Biochemist: The surface our nanobody covers on this SnoaL-like domain-containing protein is made of a helix, the loops around it and a little strand.

The target sequence is MSERDKAWQPEDLTRLFVERVNARDAEGIAALYEPDAVMAYPPGSVTVGREAIHAFWAKVLPQLPPFEQEAPLPTLASGDIALTSTPPKDGAGARAQVVRRQPDGSWLRLIDQPEFTTPPA

The starting nanobody is EVQVVESGGGLVQPGGSLRLSCAASGFNGLFNITYIAWYRQAPGNQHERVAIISPLGSTEYRDSVKGRFTISRDNAKNTGYLQMNSLKSEDTAVYYCATWIALRGPPNEEYAYWGQGTQVTVSS

Predicted complex (target, then binder):
Amino acid sequence: MSERDKAWQPEDLTRLFVERVNARDAEGIAALYEPDAVMAYPPGSVTVGREAIHAFWAKVLPQLPPFEQEAPLPTLASGDIALTSTPPKDGAGARAQVVRRQPDGSWLRLIDQPEFTTPPA
Amino acid sequence: EVQVVESGGGLVQPGGSLRLSCAASGFNGLFNITYIAWYRQAPGNQHERVAIISPLGSTEYRDSVKGRFTISRDNAKNTGYLQMNSLKSEDTAVYYCATWIALRGPPNEEYAYWGQGTQVTVSS
């Protein structure tokens, strides 16, 4: 197999995520996350660690429509930590990720909030 | 494979009640992150959405059924429900359940799994 592209900028993670969803590449999606990363999915729950994130995406990908590429908001960076985000769209909540520069200069997600939701009333 | 099966239809007099069920299988633990929607179609008409419920329980209704119909879900049973009260002859239609995974964006019926439909007939 060809080696996968790395995210050399924080925003690459958003683009690569959509590409890998559309390629149905659960292993490649999980490779965008640090080994101990957390993802606030499914709704009301937290998936902890790269292995669990891989298993989650392996289960959902066959049932998902293709994703459109997203237009992220400007990245906010402080040293080796950055916040990437996508604005609310069409009734869906905003997304945000905390991402971290790796020793090789690439970026990985360490916290992923795939959709902010309104708390129940 | 995901499958969706409706039940609970029948013949009822005006003013009566029915409860439709939408039993899903094959989601492999993912039912709790679906939208569930009920559609209906009368002969000669296009289908129309009557109710929808999000994964976390947020609901919307077509104006013509608001206050009379209640959509609900039981994620432990992989089942959605449509409680239909104060039924009118205009509610006569085949009712379809549609379900789909809701990860981002507005509801998109294009990717839904549909049941076979259940007939509801409201007549004297």

How do they meet?

Structural biologist: Every structure here is computed, and every verdict on binding comes from a predicted interface, with nothing measured. In the binder's CDR1, Leu30 and Ile33 lie against the target helix around Val60. In CDR3, Leu103 meets target Tyr41 and Trp57, while Arg104 forms a salt bridge with target Glu70. Numbering is sequential along each chain, without an antibody scheme.

Biochemist: Call the best design so far the parent. Would swapping it for the I33T, I101V, Y113N variant improve binding?

Structural biologist: No, it's predicted to be a lateral change. Binder Thr33 trades isoleucine's contacts with target Pro42, Phe56 and Val60 for Tyr41. The shorter Val101 keeps target Gln63 but loses Leu64, and Asn113 gives up a faint touch on that glutamine. The contacts don't explain why the lost packing costs so little. The parent stays.

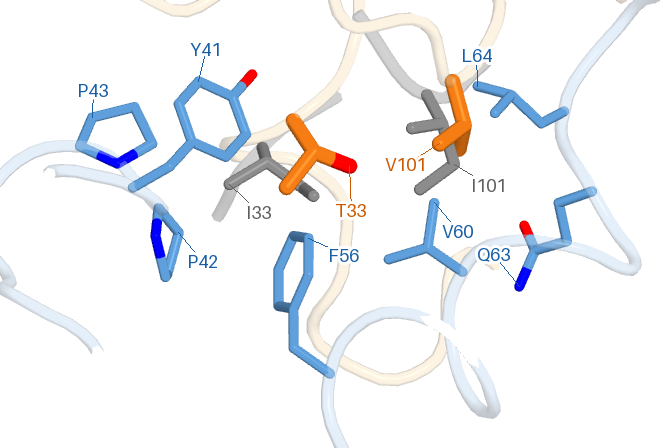
I33T and I101V, with old side chains gray, new ones orange, and target residues including Tyr41, Phe56 and Gln63 blue. These views use one predicted model apiece and draw its polar contacts as dashes; only those that persist from model to model count as bonds in the text.

Biochemist: Does P107S favour binding or disfavour it?

Structural biologist: It favours predicted binding, and this becomes the parent. In CDR3, Pro107 has no steady partner, whereas serine rests against target Asp90. Binder Pro55 and Pro106 also gain target Pro43 and Gly91 respectively, though binder Leu56 loses target Thr117. Removing proline's backbone constraint may let the loop settle differently.

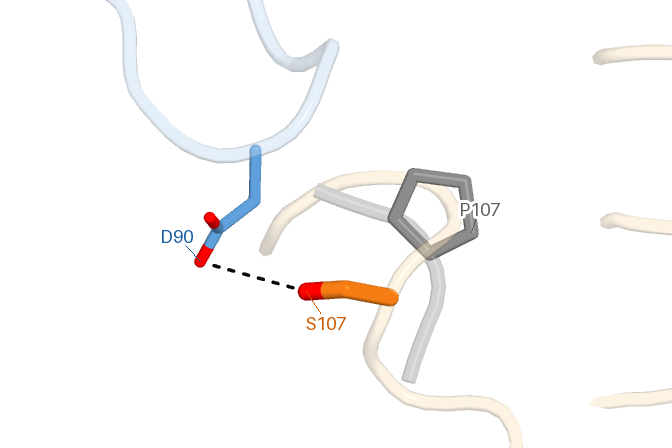
P107S beside target Asp90, with the old binder laid onto the new pose.

Biochemist: Does the R104W, Y111R variant bind less well than this parent?

Structural biologist: Yes, less well, as modelled. In CDR3, Trp104 lies against target Phe67 and Arg95 but cannot keep arginine's salt bridge to Glu70. Binder position 111 contacts target Pro65 either way. The lost charge pair is a plausible cause, although the replacements aren't separated.

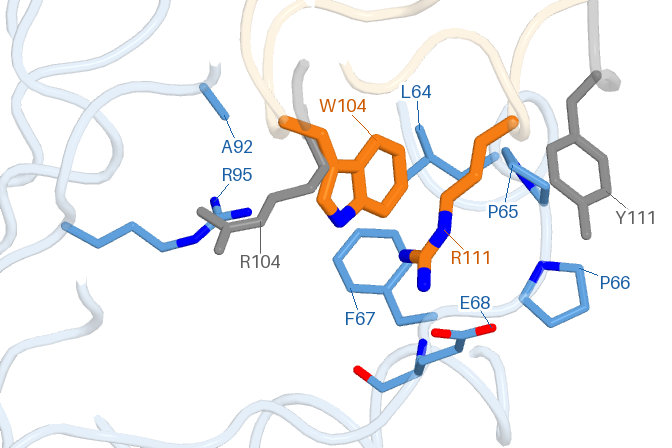
R104W and Y111R with target Pro65, Phe67 and Arg95.

Biochemist: Could L30E, A102I and P106Y boost affinity?

Structural biologist: No, they are expected to reduce it. In the parent, Leu30 covers target Lys59 and Val60, Ala102's backbone hydrogen-bonds to target Tyr41, and Pro106 meets target Gly91. The variant can't be placed reliably, so its contacts are unknown. A charge beside the valine, or extra bulk at 102, could be responsible.

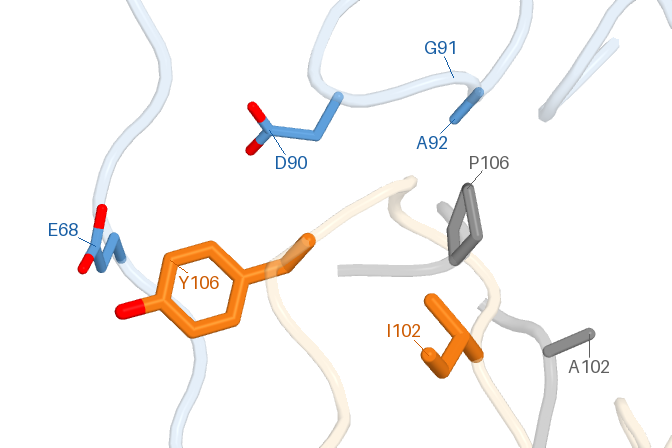
P106Y and A102I near target Glu68, Asp90 and Gly91, with the variant laid onto the parent's pose.

Biochemist: What happens if we go with R104E, G105H and P106K?

Structural biologist: Predicted binding gets weaker, and the pose is uncertain. The parent's Arg104 pairs with target Glu70, which a glutamate would tend to repel. Its Gly105 and Pro106 sit by target Ala92 and Gly91, and replacing both could also reshape CDR3.

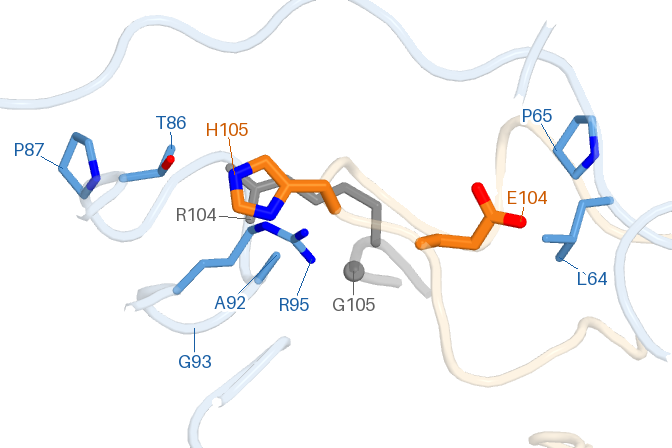
R104E and G105H with target Pro87, Ala92 and Arg95.

Biochemist: Does P106Y with S107F improve binding, or is it a liability?

Structural biologist: Neither; it's computed to be neutral, so the parent stays. Binder Tyr106 leaves target Gly91 to lie against Glu70 and hydrogen-bond to the Glu68 backbone. Binder Phe107 exchanges target Asp90 for Pro65 and Phe67. The new aromatic contacts may simply offset those given up.

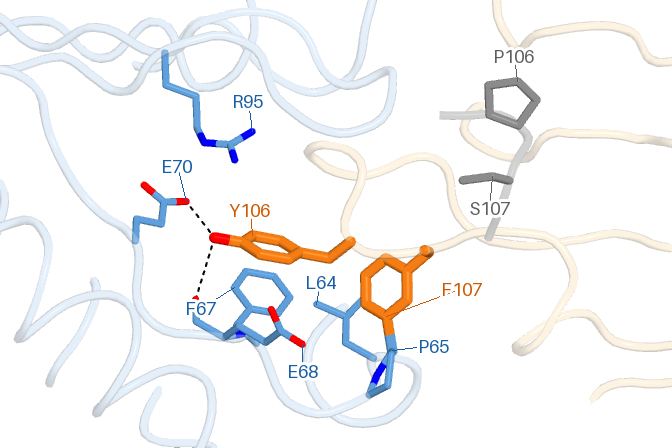
P106Y and S107F with target Pro65, Phe67, Glu68 and Glu70, the old binder laid onto the new pose.

Biochemist: Would trading the parent for the F27Q, L30D variant help?

Structural biologist: No, a predicted setback. In the parent's CDR1, Phe27 grazes target Gln63 and Leu30 rests on target Lys59 and Val60. No dependable pose emerges for the variant, but a short, charged aspartate seems a poor cover for valine and the hydrocarbon stem of lysine.

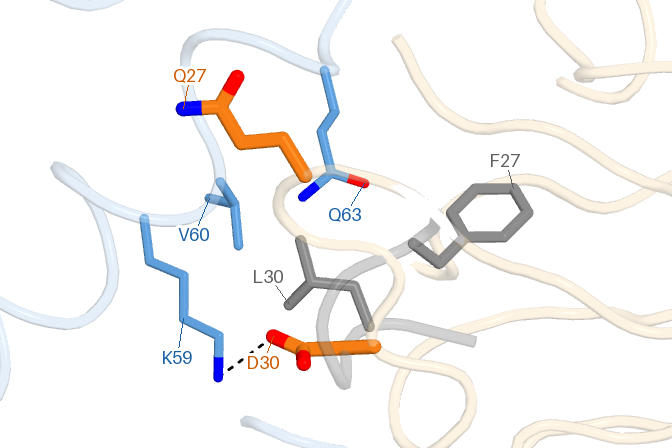
L30D and F27Q with target Lys59, Val60 and Gln63.

Biochemist: Is N28W favourable or unfavourable?

Structural biologist: Unfavourable, by prediction. Binder Asn28 only brushes target Lys59 and Gln63, and the variant's placement is unclear, so contacts don't explain it. Tryptophan may be too bulky beside the helix, or may disturb the shape of CDR1.

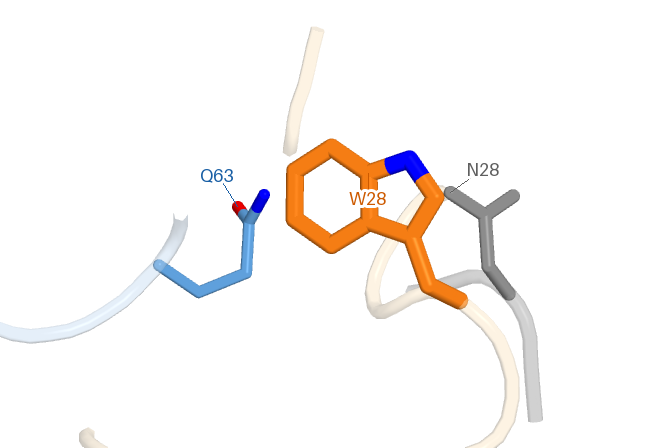
N28W beside target Gln63.

Biochemist: Does the G26S variant bind less well than the parent?

Structural biologist: No, it's expected to bind about as well, and the parent stays. Glycine and serine both just skim target Gln63, suggesting that this edge of CDR1 has room for a small side chain but little use for one.

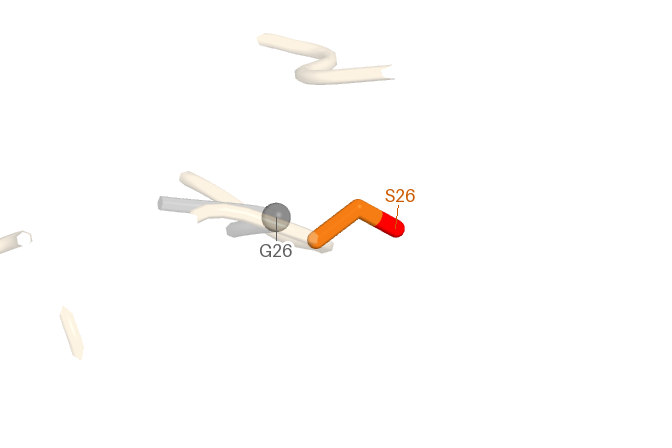
G26S, with no target residue close enough to be drawn.

Biochemist: Could F27L, A102V and S107D strengthen binding?

Structural biologist: No, the prediction is that they reduce it. The parent's Phe27 lightly touches target Gln63, its Ala102 backbone bonds to target Tyr41, and its Ser107 meets target Asp90. Without a trustworthy pose I can't assign blame, though both variants so far with a branched residue at 102 fare worse.

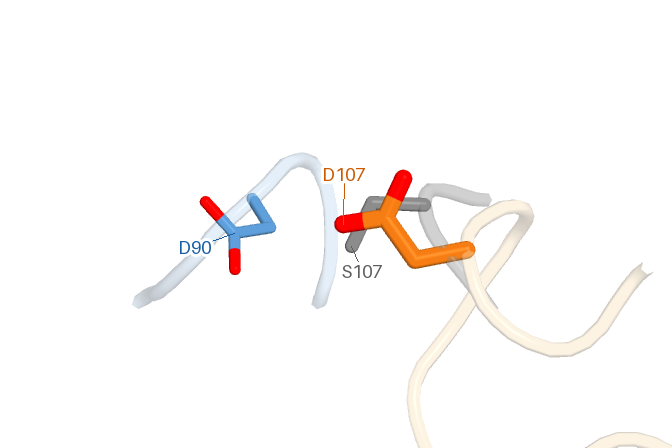
S107D beside target Asp90.

Biochemist: What happens to binding with L30D and P55W?

Structural biologist: It gets far weaker in the prediction, with no reliable placement. Aspartate again replaces the binder leucine covering target Lys59 and Val60. In CDR2, a large tryptophan replaces the compact Pro55 against target Pro43. Lost hydrophobic cover and crowding may compound each other.

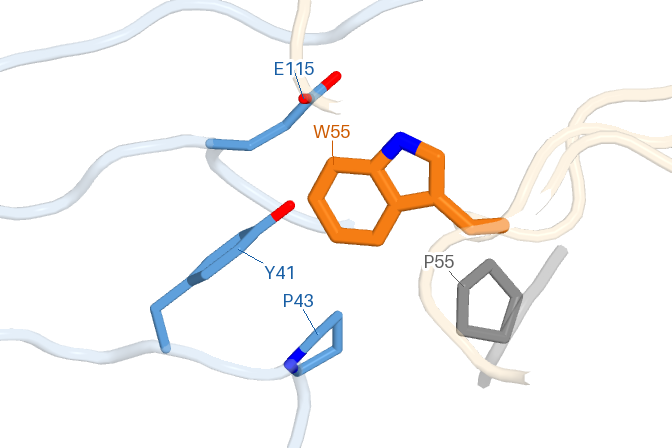
P55W with target Tyr41, Pro43 and Glu115.

Biochemist: Is S107D alone an improvement or a liability?

Structural biologist: Neither; modelled binding stays about level, and we keep serine. Binder Asp107 still contacts target Asp90 despite their matching charges. That points to F27L, A102V or the combination as the trouble in the earlier triple replacement.

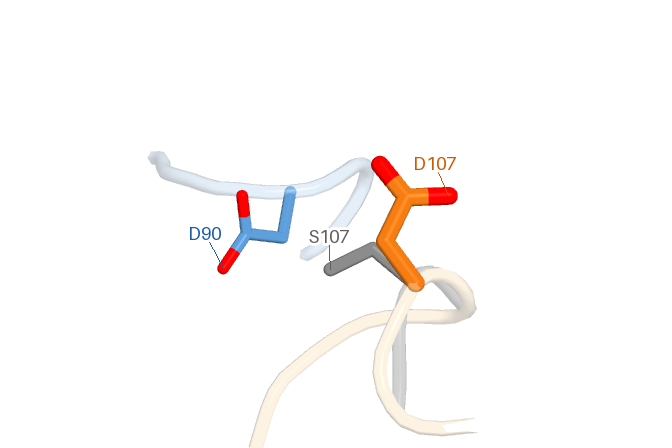
S107D with target Asp90.

Biochemist: Would swapping the parent for G26V, F27W and L103K improve our hit?

Structural biologist: No, a large predicted setback. Binder positions 26 and 27 only graze target Gln63 in the parent, but Leu103 nestles among target Tyr41, Trp57, Leu64 and Phe67. Burying lysine's charge in that hydrophobic pocket is the likeliest problem, though the pose is unresolved and the bulkier CDR1 may contribute.

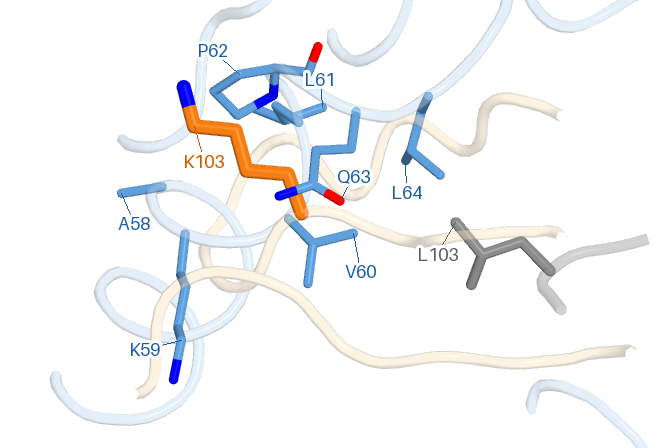
L103K with target Lys59, Val60, Gln63 and Leu64, the variant laid onto the parent's pose.

Biochemist: Do I33M, Y35K and N108D favour binding or disfavour it?

Structural biologist: They favour it, as computed, and all are carried forward. In the outgoing parent, Ile33 contacts target Pro42 and Pro43. The longer, flexible methionine keeps Pro42 and reaches Phe56 and Val60 on the target helix. Binder Lys35 and Asp108 make faint new contacts with target Gly91 and Pro65, while CDR3 loses packing against target Phe67, Asp90 and Gly91. Methionine's reach is an appealing explanation, but no variant isolates it.

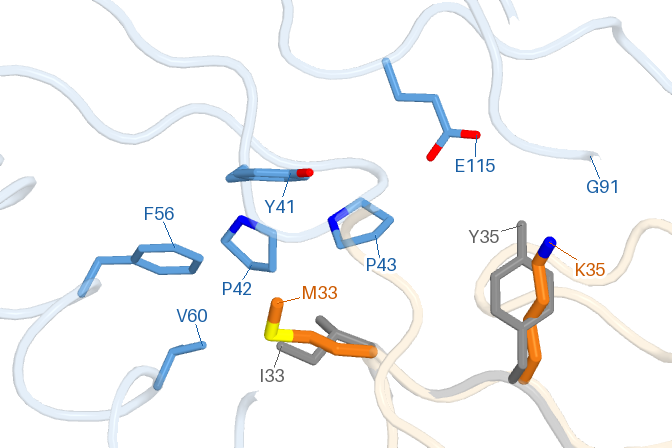
I33M and Y35K with target Pro42, Phe56, Val60 and Gly91.

Biochemist: Does the N32H, P106Y variant bind less well than that new parent?

Structural biologist: No, it's predicted to bind far better, and becomes the parent. Binder Pro106 has no steady contact by now, whereas Tyr106 spreads across target Leu64, Pro65 and Phe67. Next door, binder Gly105 gains a backbone-to-backbone hydrogen bond with target Glu68. In CDR1, His32 just reaches target Pro42, where asparagine has no stable partner. An aromatic ring plausibly suits the hydrophobic loop, but earlier variants containing P106Y bring no gain, so its surroundings or His32 may matter too.

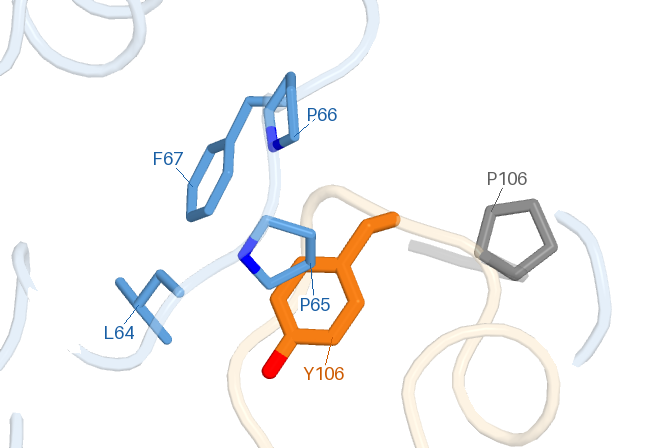
P106Y with target Leu64, Pro65, Pro66 and Phe67, the old binder laid onto the new pose.

Biochemist: Could M33L and R104T boost affinity?

Structural biologist: No, they are expected to reduce it sharply. In this parent, Arg104 lies against target Thr86, Ala92, Arg95 and Glu115, and hydrogen-bonds to the backbones of Pro87 and Gly93. Threonine keeps only Arg95 of these and adds target Phe67. Binder Leu33 loses methionine's firm contact with the helix. The pose shifts, breaking binder Gly105's hydrogen bond and taking Tyr106 off target Leu64 and Pro65. Both new side chains may be too short.

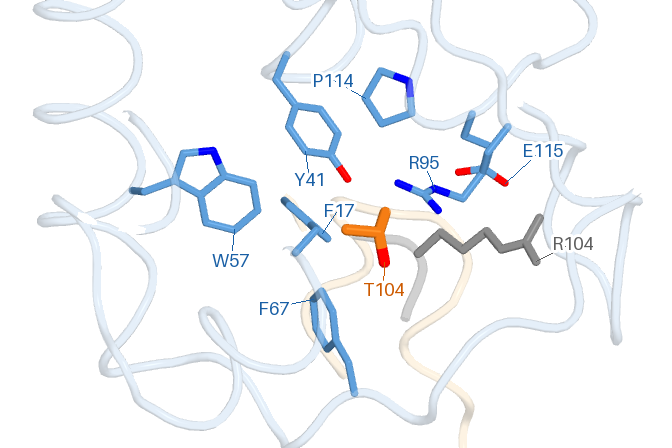
R104T with target Tyr41, Phe67, Arg95 and Glu115.

Biochemist: What happens if we go with R104S and S107D?

Structural biologist: Computed binding gets far weaker. Binder Ser104 hydrogen-bonds to the backbones of target Gly93 and Pro114, but loses Thr86, Pro87 and Ala92. Binder position 107 moves from grazing target Glu68 to placing a negative charge near Glu115. Despite added contacts with target Tyr41 and Phe67, the same Gly105 bond and Tyr106 packing disappear from the binder. Arginine may hold this stretch of CDR3 in position, though aspartate could also cost more in this parent.

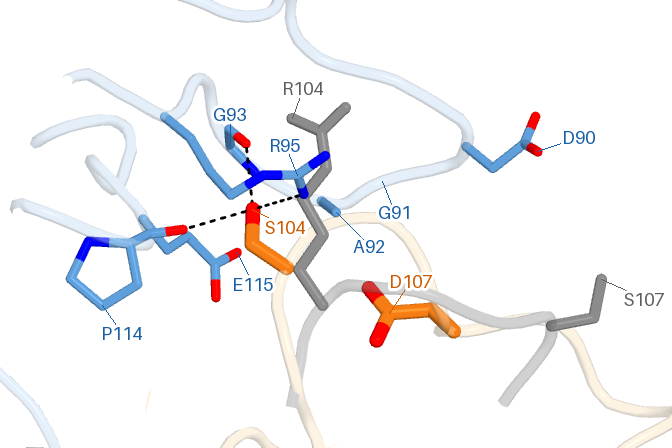
R104S and S107D with target Gly93, Arg95, Pro114 and Glu115.

Biochemist: Which design comes out best?

Structural biologist: The one carrying N32H, I33M, Y35K, P106Y, P107S and N108D. It's predicted to bind far better than the start, with moderate confidence in the interface.

Its sequence is EVQVVESGGGLVQPGGSLRLSCAASGFNGLFHMTKIAWYRQAPGNQHERVAIISPLGSTEYRDSVKGRFTISRDNAKNTGYLQMNSLKSEDTAVYYCATWIALRGYSDEEYAYWGQGTQVTVSS

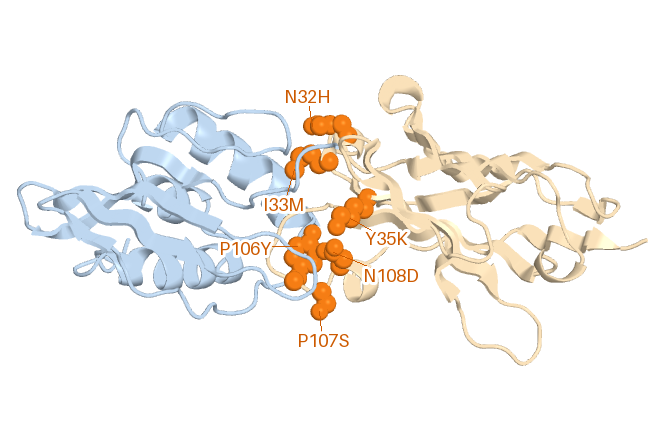
The whole final complex, with the target pale blue, the binder pale orange and side chains that differ from the start as orange spheres.

Biochemist: So what does this target want from a binder?

Structural biologist: The predictions favour hydrophobic cover for the target helix from binder Leu30 and Met33, and a nonpolar Leu103 against target Tyr41, Trp57 and Leu64. Further along CDR3, they favour a long arginine at 104 donating hydrogen bonds to the target backbone, glycine at 105 pairing with the backbone of target Glu68, and, in this setting, an aromatic Tyr106 across target Leu64, Pro65 and Phe67.

Most of the evidence comes from combined replacements, but it argues against acidic residues at binder position 30, lysine at 103, extra bulk at 28, 55 or 102, and giving up Arg104.